Engineer: The target is a metallopeptidase family protein from Clostridia, possibly a single domain of it.
Target sequence: MSVISIERFGDILDELAQELPGEFYDELNLGVCLEPSPKLHPQARGNDLYILGEYSCSSMGRGVVIYYGSFERLFGDLSEDGLKDEIRKTLRHEFRHHMEGRAGERGLEIEDENNLKGYLNS
Starting antibody Fv, each chain numbered sequentially: VH: DVQLVESGGGLVQPGGSRKLSCAASGFTFDKDKMHWVRQAPEMGLEWVAYISSSGNVIYYGDTVKGRFTISRDNPKNTLFLQMTSLRSEDTAMYYCARQVIDDDKDLEIKYYWGQGTSVTVSS VL: NIMLTQSPSSLAVSAGERVTMSCKSTQSLFDSYNGLHFLAWYQQKPGQSPKLLIYWASNRDSGVPDRFTGSGSGTDFTLTINSVQPEDLAVYYCHQFSSPQTFGGGTKLEIK

Predicted structure:
Amino acid sequence: MSVISIERFGDILDELAQELPGEFYDELNLGVCLEPSPKLHPQARGNDLYILGEYSCSSMGRGVVIYYGSFERLFGDLSEDGLKDEIRKTLRHEFRHHMEGRAGERGLEIEDENNLKGYLNS
Amino acid sequence: DVQLVESGGGLVQPGGSRKLSCAASGFTFDKDKMHWVRQAPEMGLEWVAYISSSGNVIYYGDTVKGRFTISRDNPKNTLFLQMTSLRSEDTAMYYCARQVIDDDKDLEIKYYWGQGTSVTVSS
Amino acid sequence: NIMLTQSPSSLAVSAGERVTMSCKSTQSLFDSYNGLHFLAWYQQKPGQSPKLLIYWASNRDSGVPDRFTGSGSGTDFTLTINSVQPEDLAVYYCHQFSSPQTFGGGTKLEIK
């Protein structure tokens, strides 16, 4: 089985992005940015901790970044339906960062920090 | 019948900004993926950016990440490229390009180009 | 990134002659999902934008004369013009549209 192409991945991602209500895109002027390259976590001990997505805030605005290369590395054996489920989870997680950031909440950031601590202590 | 007309080019100083537009007509704009591609005399053809038919999914070439923003206004059949922090190596003819995708799952990947708009970055 | 090398960089032939030009990629362009190759050929006449000739390595776009033939597989691809016409004066580019997209350096065709 071949790894899904970035072009097909992008079509799936666009479908999933359209599932979200339009108001979720308020103040998200950069939309959902697809990155071909994987992103290794800065604290990874090897090629084993990849960032699938992130919420980005820069001088150009706010956006969600989805790393195709990270999905390729971690989920290369999944069926297309299984991969779609993982993309959906990641996309919605990053949108919750957007919604919490607008409301001044930090629940997901704390959860992500705790998951990293678990990785580092294993 | 099908037309892609780029505009907004011209002379700009290094570090400057410029917003390019691409007016589309003669096809169902909101069904097609769109691209910017540039052509420099010394560097040849280089893909710059992609935007999905809905406008929700975007990706950029490595040389322009963090400096350029692609967007589209589907009701107005218009594609945009906002360029900032321009450098001399950004000097090129900029084309918008339409990627045609067949609805019947036998995907046809064809690129059709506009006539281009020239951007010159020079002090 | 997948690099494309075109050869020759230029050539000149008489009208009616057969022309063959090459495009080689650093990685296979085969897409196992579709069973096709991520390669296109474009013609750029002086002062004009590129025009699609061939997509999926061997499919002619609508309105392209049948003297233009795309062939090849894997990493090696060929554009052939069976009987060159005066209006074929152009630079010919190959284009790979897997990720990220790249273009060859072009082959300039002149008619003697």
Structures and binding outcomes alike are computed predictions, with no experiment behind them. The starting design is the first incumbent. When you have a moment, how does the VL F38K mutant compare with it in predicted affinity for the target? Phe38, in CDR-L1, makes only slight contact with target Glu7.

Analyst: It matches the incumbent closely in predicted affinity, so the incumbent stays. Lys38 does form a salt bridge with target Glu7, as opposite charges should. But VH Glu108 now sits near target Asp11, and that like-charge pairing may offset the gain.

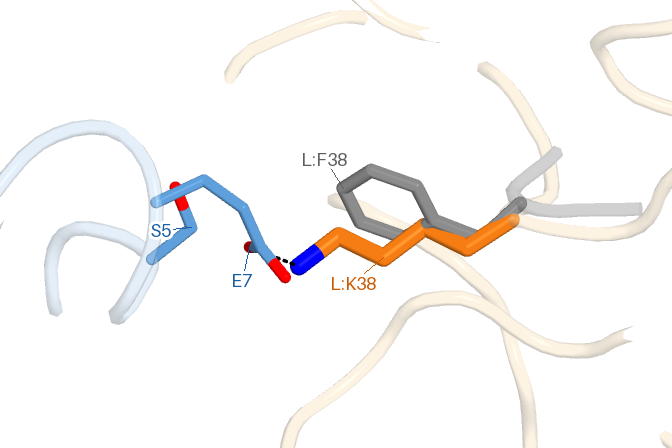
Close-up of VL F38K, with the old side chain in gray, the new one in orange, and target Ser5 and Glu7 in blue. Only one of the repeated predictions is pictured each time, with dashes for its possible hydrogen bonds; some don't hold up in repeat predictions, and the text doesn't count them.

Engineer: Next is a double mutant, VH N56S + VL Y33K. Asn56, in CDR-H2, packs against target Ala17 and Tyr25 and shares a backbone-to-backbone hydrogen bond with Val32. Tyr33, in CDR-L1, packs on target Val3 and Ile4 and hydrogen-bonds to the backbone of Ile4. Does the pair improve predicted affinity?

Analyst: No, predicted affinity drops, and the incumbent stays. The model places neither Ser56 nor Lys33 with confidence. Lysine is a poor match for greasy Val3 and Ile4, which may contribute, but the mutations came together and the loss can't be assigned to either.

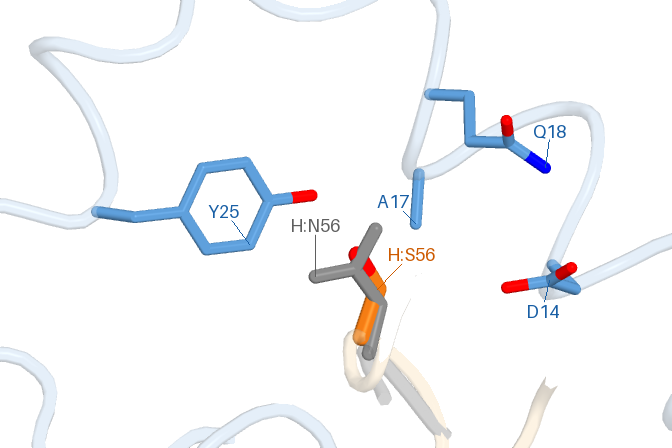
Close-up of VH N56S, with target Asp14, Ala17, Gln18 and Tyr25.

Engineer: Describe the change in predicted affinity from VL S32P. Ser32, in CDR-L1, just grazes target Ser2.

Analyst: Predicted affinity holds steady, and the incumbent is unchanged. Pro32 has no lasting contact with the target. Since Ser32 had little to lose, the flat result is unsurprising.

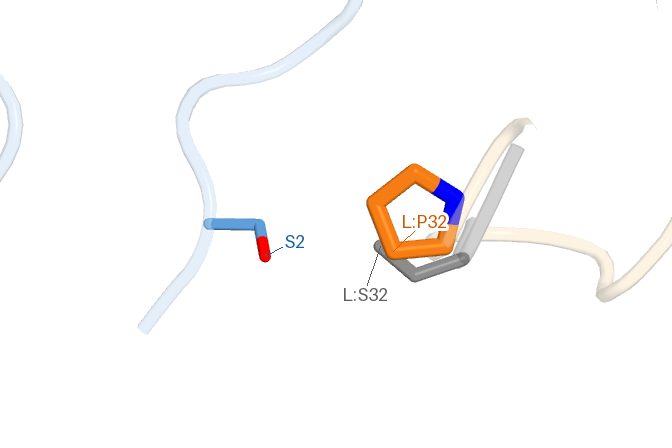
Close-up of VL S32P, with target Ser2.

Engineer: Now VL Y33F, which removes only the hydroxyl from the tyrosine that packs on target Val3 and Ile4 and hydrogen-bonds to the backbone of Ile4. A help, a hindrance, or neither for predicted binding?

Analyst: Neither, really; the incumbent stays. Phe33 still packs on Ile4, though the hydrogen bond is gone. The aromatic ring probably matters more here than the hydroxyl.

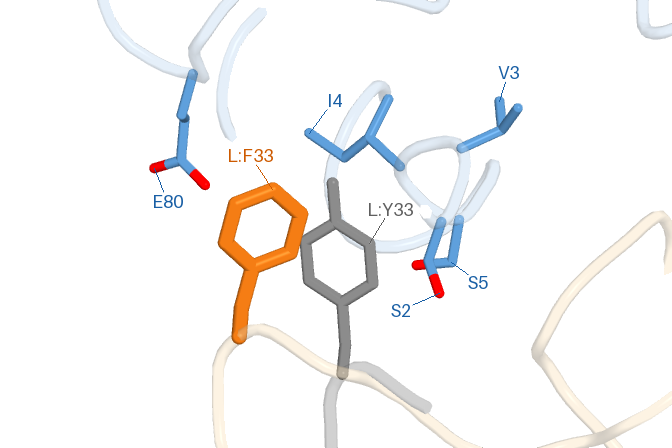
Close-up of VL Y33F, with target Ser2, Val3, Ile4, Ser5 and Glu80.

Engineer: And at the same tyrosine, VL Y33I? Tell me plainly whether it is predicted to help or harm binding.

Analyst: It harms predicted binding, so the incumbent stays. Ile33 has no confidently modelled position. It is hydrophobic, like phenylalanine, but has no ring, which suggests that this spot wants an aromatic side chain and not just a greasy one.

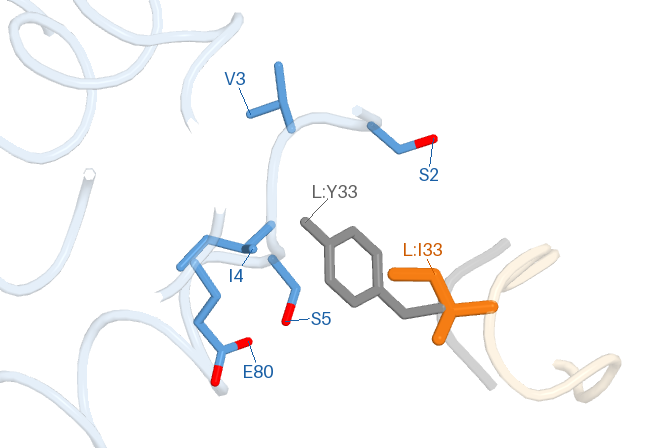
Close-up of VL Y33I, with target Ser2, Val3, Ile4, Ser5 and Glu80.

Engineer: Over to the heavy chain. How does the VH S54G mutant compare with the incumbent in predicted affinity? Ser54, in CDR-H2, hydrogen-bonds to target Asp14 and packs on Gln18.

Analyst: It falls short of the incumbent in the predictions and is not carried forward. Gly54 is not confidently placed. With no side chain, glycine cannot replace the serine's side-chain contacts, which is the likely reason.

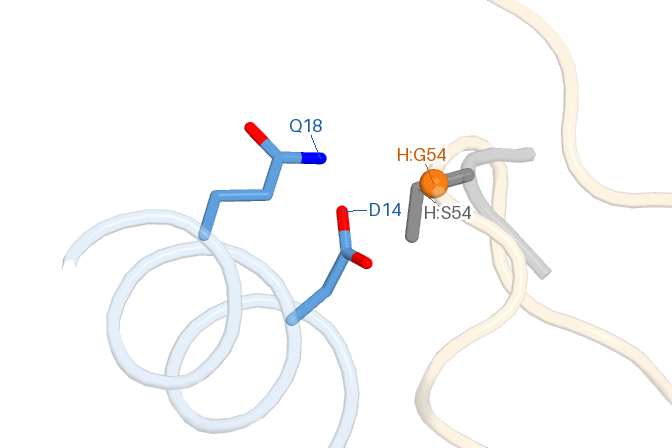
Close-up of VH S54G, with target Asp14 and Gln18.

Engineer: Does VH S52I improve predicted affinity? Ser52, also in CDR-H2, hydrogen-bonds to target Asp14 and packs against it.

Analyst: No, predicted affinity drops, and by a large margin. The incumbent stays. The model finds no reliable position for Ile52. A hydrophobic side chain can't hydrogen-bond to an acidic residue, so it probably suits Asp14 badly.

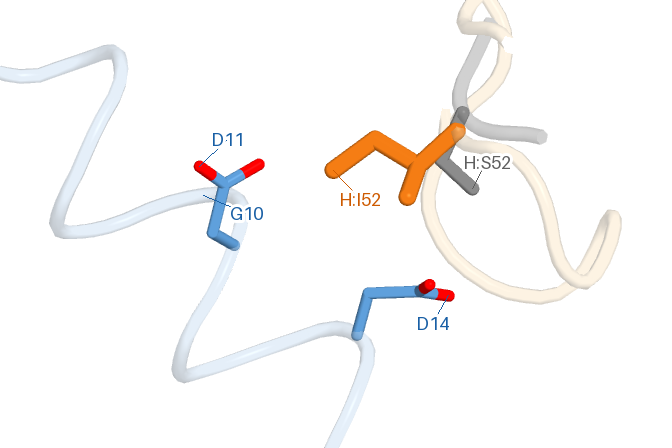
Close-up of VH S52I, with target Gly10, Asp11 and Asp14.

Engineer: Another double mutant: VH S54Q + VL F38L. Ser54 has its hydrogen bond to target Asp14 and its packing on Gln18; Phe38 has its slight contact with Glu7. What happens to predicted affinity?

Analyst: Predicted affinity falls, and the incumbent stays. Neither Gln54 nor Leu38 is placed with confidence. Glutamine is polar like serine but larger, so size might be a problem at 54. That is only a possibility, because the two mutations aren't separated.

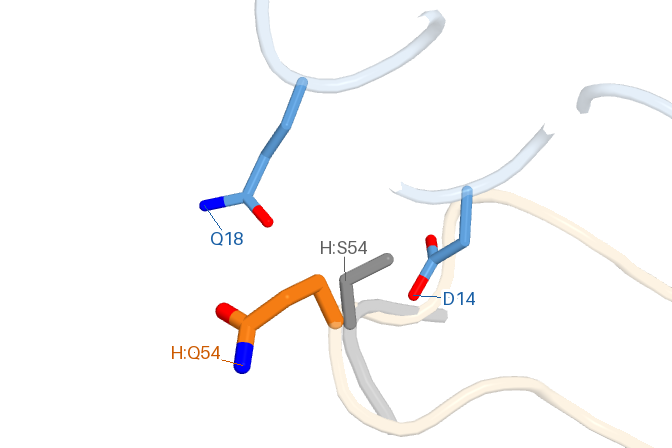
Close-up of VH S54Q, with target Asp14 and Gln18.

Engineer: Your verdict on VH N56L, then: a help, a hindrance, or neither for predicted binding? Asn56 packs on target Ala17 and Tyr25, with its backbone paired to Val32.

Analyst: A help, and a large one in the predictions. This mutant becomes the incumbent. Leu56 packs on Ala17, Gln18 and Tyr25 and keeps the backbone hydrogen bond with Val32. A hydrophobic side chain likely suits Ala17 and Tyr25 better than polar asparagine does.

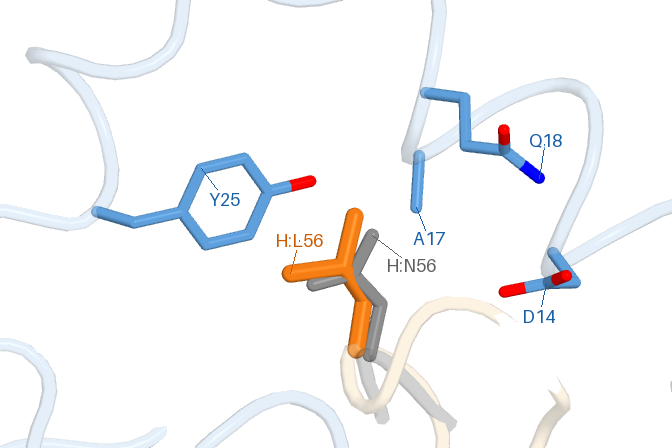
Close-up of VH N56L, with target Asp14, Ala17, Gln18 and Tyr25.

Engineer: On that new incumbent, take VH K33T + L56W. Lys33, in CDR-H1, forms a salt bridge with target Asp11, and Leu56 has the contacts you just described. Is the pair predicted to help or harm?

Analyst: It harms predicted binding badly, and the incumbent stays. Neither Thr33 nor Trp56 has a confident position. Threonine has no charge to pair with Asp11, and tryptophan is much bulkier than leucine. Either could be costly, but the pair doesn't show which one is.

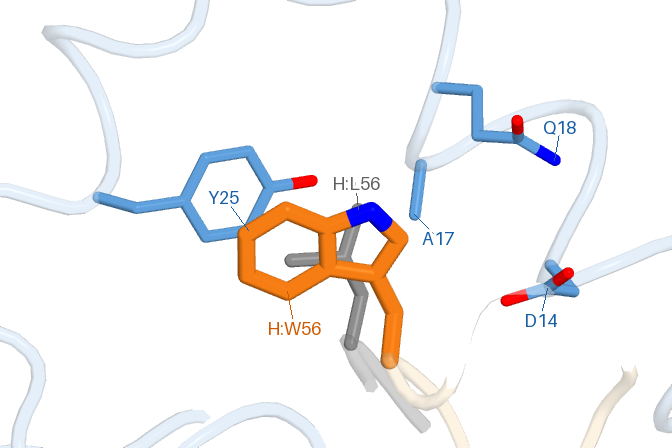
Close-up of VH L56W, with target Asp14, Ala17, Gln18 and Tyr25.

Engineer: Now VH I58M + VL S99Y. Ile58, in CDR-H2, touches the target through backbone hydrogen bonds with Val32 and Leu34. Ser99, in CDR-L3, packs on target Ile6 and hydrogen-bonds to Glu7. How does this mutant compare in predicted affinity?

Analyst: It outperforms the incumbent in the predictions and takes its place. Met58 keeps the backbone hydrogen bonds and adds packing on Leu30 and Gly31. Tyr99 packs on Ile6 and Glu7. VH Tyr59 loses its packing on Leu34. The larger side chains probably cover more of the target, but the gain belongs to the pair, not to either mutation alone.

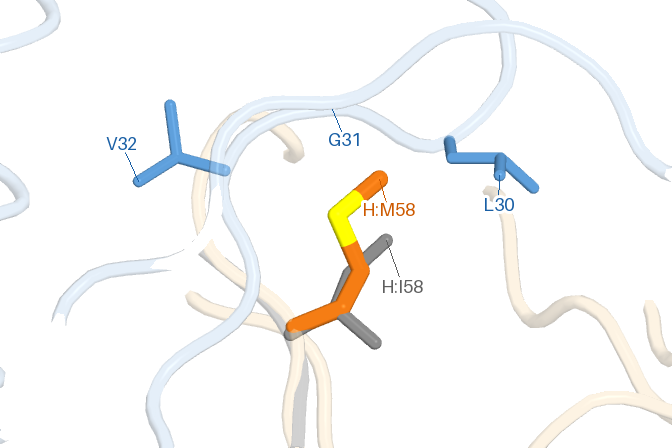
Close-up of VH I58M, with target Leu30, Gly31 and Val32.

Engineer: Back to VH position 52, this time with S52K. Ser52 still hydrogen-bonds to target Asp14 and packs on it. Does the lysine improve predicted affinity?

Analyst: No, predicted affinity is steady, and the incumbent stays. Lys52 forms salt bridges with target Glu7 and Asp11 and packs on Gly10 and Asp14. A positive charge is plausible beside these acids, yet the new contacts bring no predicted gain, and they don't explain why.

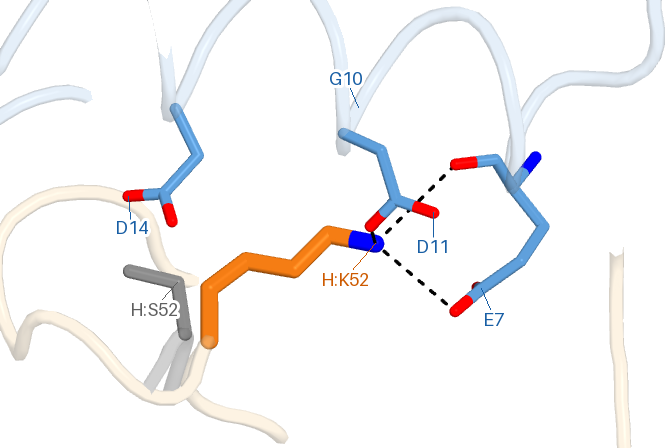
Close-up of VH S52K, with target Glu7, Gly10, Asp11 and Asp14.

Engineer: Describe the change in predicted affinity from VL Y99F. Tyr99 packs on target Ile6 and Glu7.

Analyst: Predicted affinity holds steady, with no change of incumbent. Phe99 keeps that packing, and its backbone hydrogen-bonds to Glu7. Elsewhere, VL Tyr33 loses a hydrogen bond to target Glu80. In this context the ring seems to do most of the work at 99, with little need for the hydroxyl.

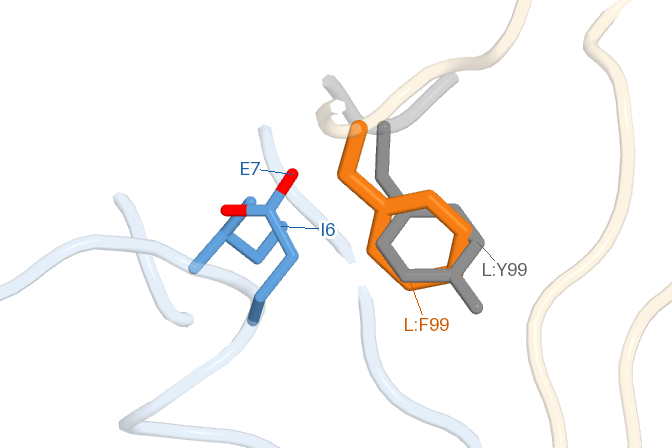
Close-up of VL Y99F, with target Ile6 and Glu7.

Engineer: What about VH L56F? Leu56 packs on target Ala17, Gln18 and Tyr25, with its backbone bonded to Val32. A help, a hindrance, or neither?

Analyst: A hindrance, by prediction, so leucine stays. Phe56 touches the same target residues and keeps the backbone hydrogen bond, so its own contacts don't explain the loss. Hydrophobic character alone evidently isn't enough at this position.

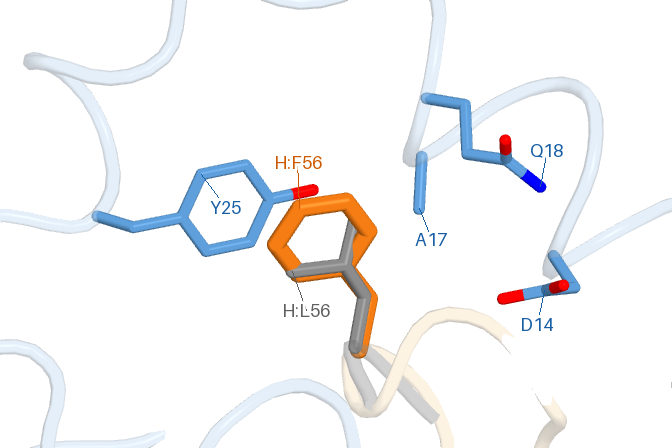
Close-up of VH L56F, with target Asp14, Ala17, Gln18 and Tyr25.

Engineer: Next, VH K33E + VL F97H. Lys33 holds its salt bridge with target Asp11, while Phe97, in CDR-L3, makes slight contact with Glu7. Does the pair help or harm predicted binding?

Analyst: It harms it severely, and the incumbent stays. Neither Glu33 nor His97 is confidently placed. Glutamate would put a negative charge where lysine faced Asp11, so repulsion is a likely contributor, though the share due to F97H is unknown.

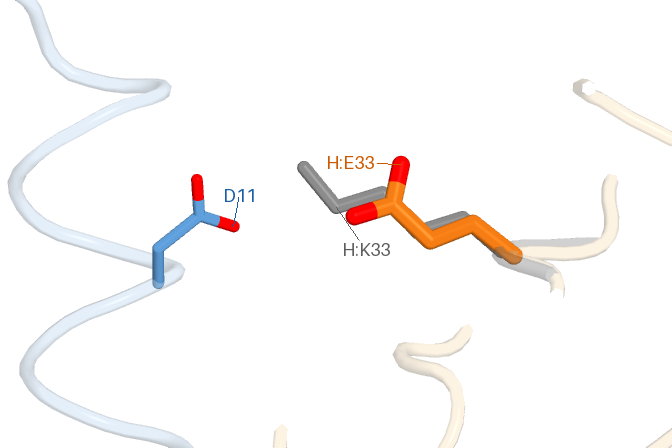
Close-up of VH K33E, with the variant laid onto the earlier design's pose, and target Asp11.

Engineer: How does VL N34Y compare with the incumbent in predicted affinity? Asn34, in CDR-L1, has no steady contact with the target.

Analyst: It matches the incumbent closely in the predictions and isn't carried forward. Tyr34 only skims target Ser5 and Arg8. Nearby, VH Tyr59 shifts its packing from Pro36 to Leu34, and VL Tyr99 trades Glu7 for Pro36. With so little contact of its own, Tyr34 probably contributes little.

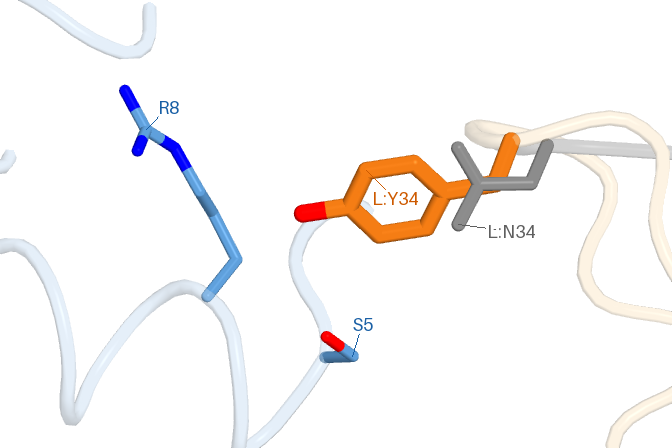
Close-up of VL N34Y, with target Ser5 and Arg8.

Engineer: And VH Y59K? Tyr59, in CDR-H2, packs on target Pro36. Does the mutation improve predicted affinity?

Analyst: Yes, predicted affinity improves, and this mutant becomes the incumbent. Lys59 forms a salt bridge with target Glu7 and packs on Leu34. VL Tyr99 now packs on Leu34 and Pro36 and hydrogen-bonds to the backbone of Leu34, though it gives up its packing on Glu7. VL Tyr33 loses its hydrogen bond to Glu80. The opposite charges of Lys59 and Glu7 are the likeliest source of the gain.

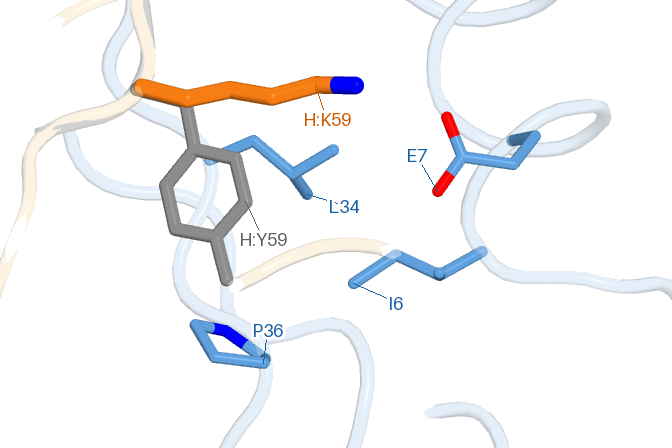
Close-up of VH Y59K, with target Ile6, Glu7, Leu34 and Pro36.

Engineer: So which design finishes best?

Analyst: That last one, which carries VH N56L + I58M + Y59K and VL S99Y. Its predicted affinity is far better than the starting design's.
Final design: VH: DVQLVESGGGLVQPGGSRKLSCAASGFTFDKDKMHWVRQAPEMGLEWVAYISSSGLVMKYGDTVKGRFTISRDNPKNTLFLQMTSLRSEDTAMYYCARQVIDDDKDLEIKYYWGQGTSVTVSS VL: NIMLTQSPSSLAVSAGERVTMSCKSTQSLFDSYNGLHFLAWYQQKPGQSPKLLIYWASNRDSGVPDRFTGSGSGTDFTLTINSVQPEDLAVYYCHQFSYPQTFGGGTKLEIK

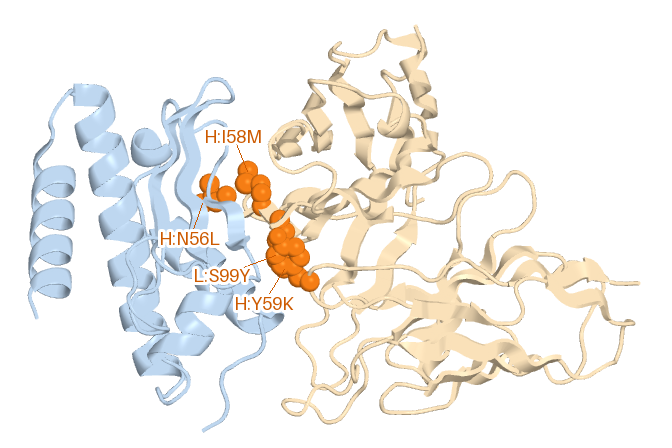
The whole final complex, with the target in pale blue, the binder in pale orange, and the side chains that differ from the start as orange spheres.

Engineer: What does this target want from a binder?

Analyst: The predictions favor a CDR-H2 that combines polar, hydrophobic and positively charged side chains. At VH 52, serine or lysine suits the acidic surroundings, while isoleucine is strongly disfavored. At VH 54, serine beats glycine; glutamine remains unresolved. VH 56 favors leucine over asparagine and also over phenylalanine, so avoid assuming that any large hydrophobic will do.

Positive charge suits the target's acids. Lys59 meets Glu7, and Lys33 meets Asp11. Replacing Lys33 went with large predicted losses both times, though always alongside another mutation. Lys65, in the VH framework, pairs with Glu35 but was never varied.

On the light chain, position 33 favors an aromatic ring, tyrosine or phenylalanine, over isoleucine. Position 99 accepts either aromatic too, but the advantage of Tyr99 over serine was seen only together with Met58. VL 32 and 34 look tolerant, as neither mutation there shifted the prediction. So does VL 38 toward lysine, which shows that a new salt bridge doesn't guarantee a predicted gain.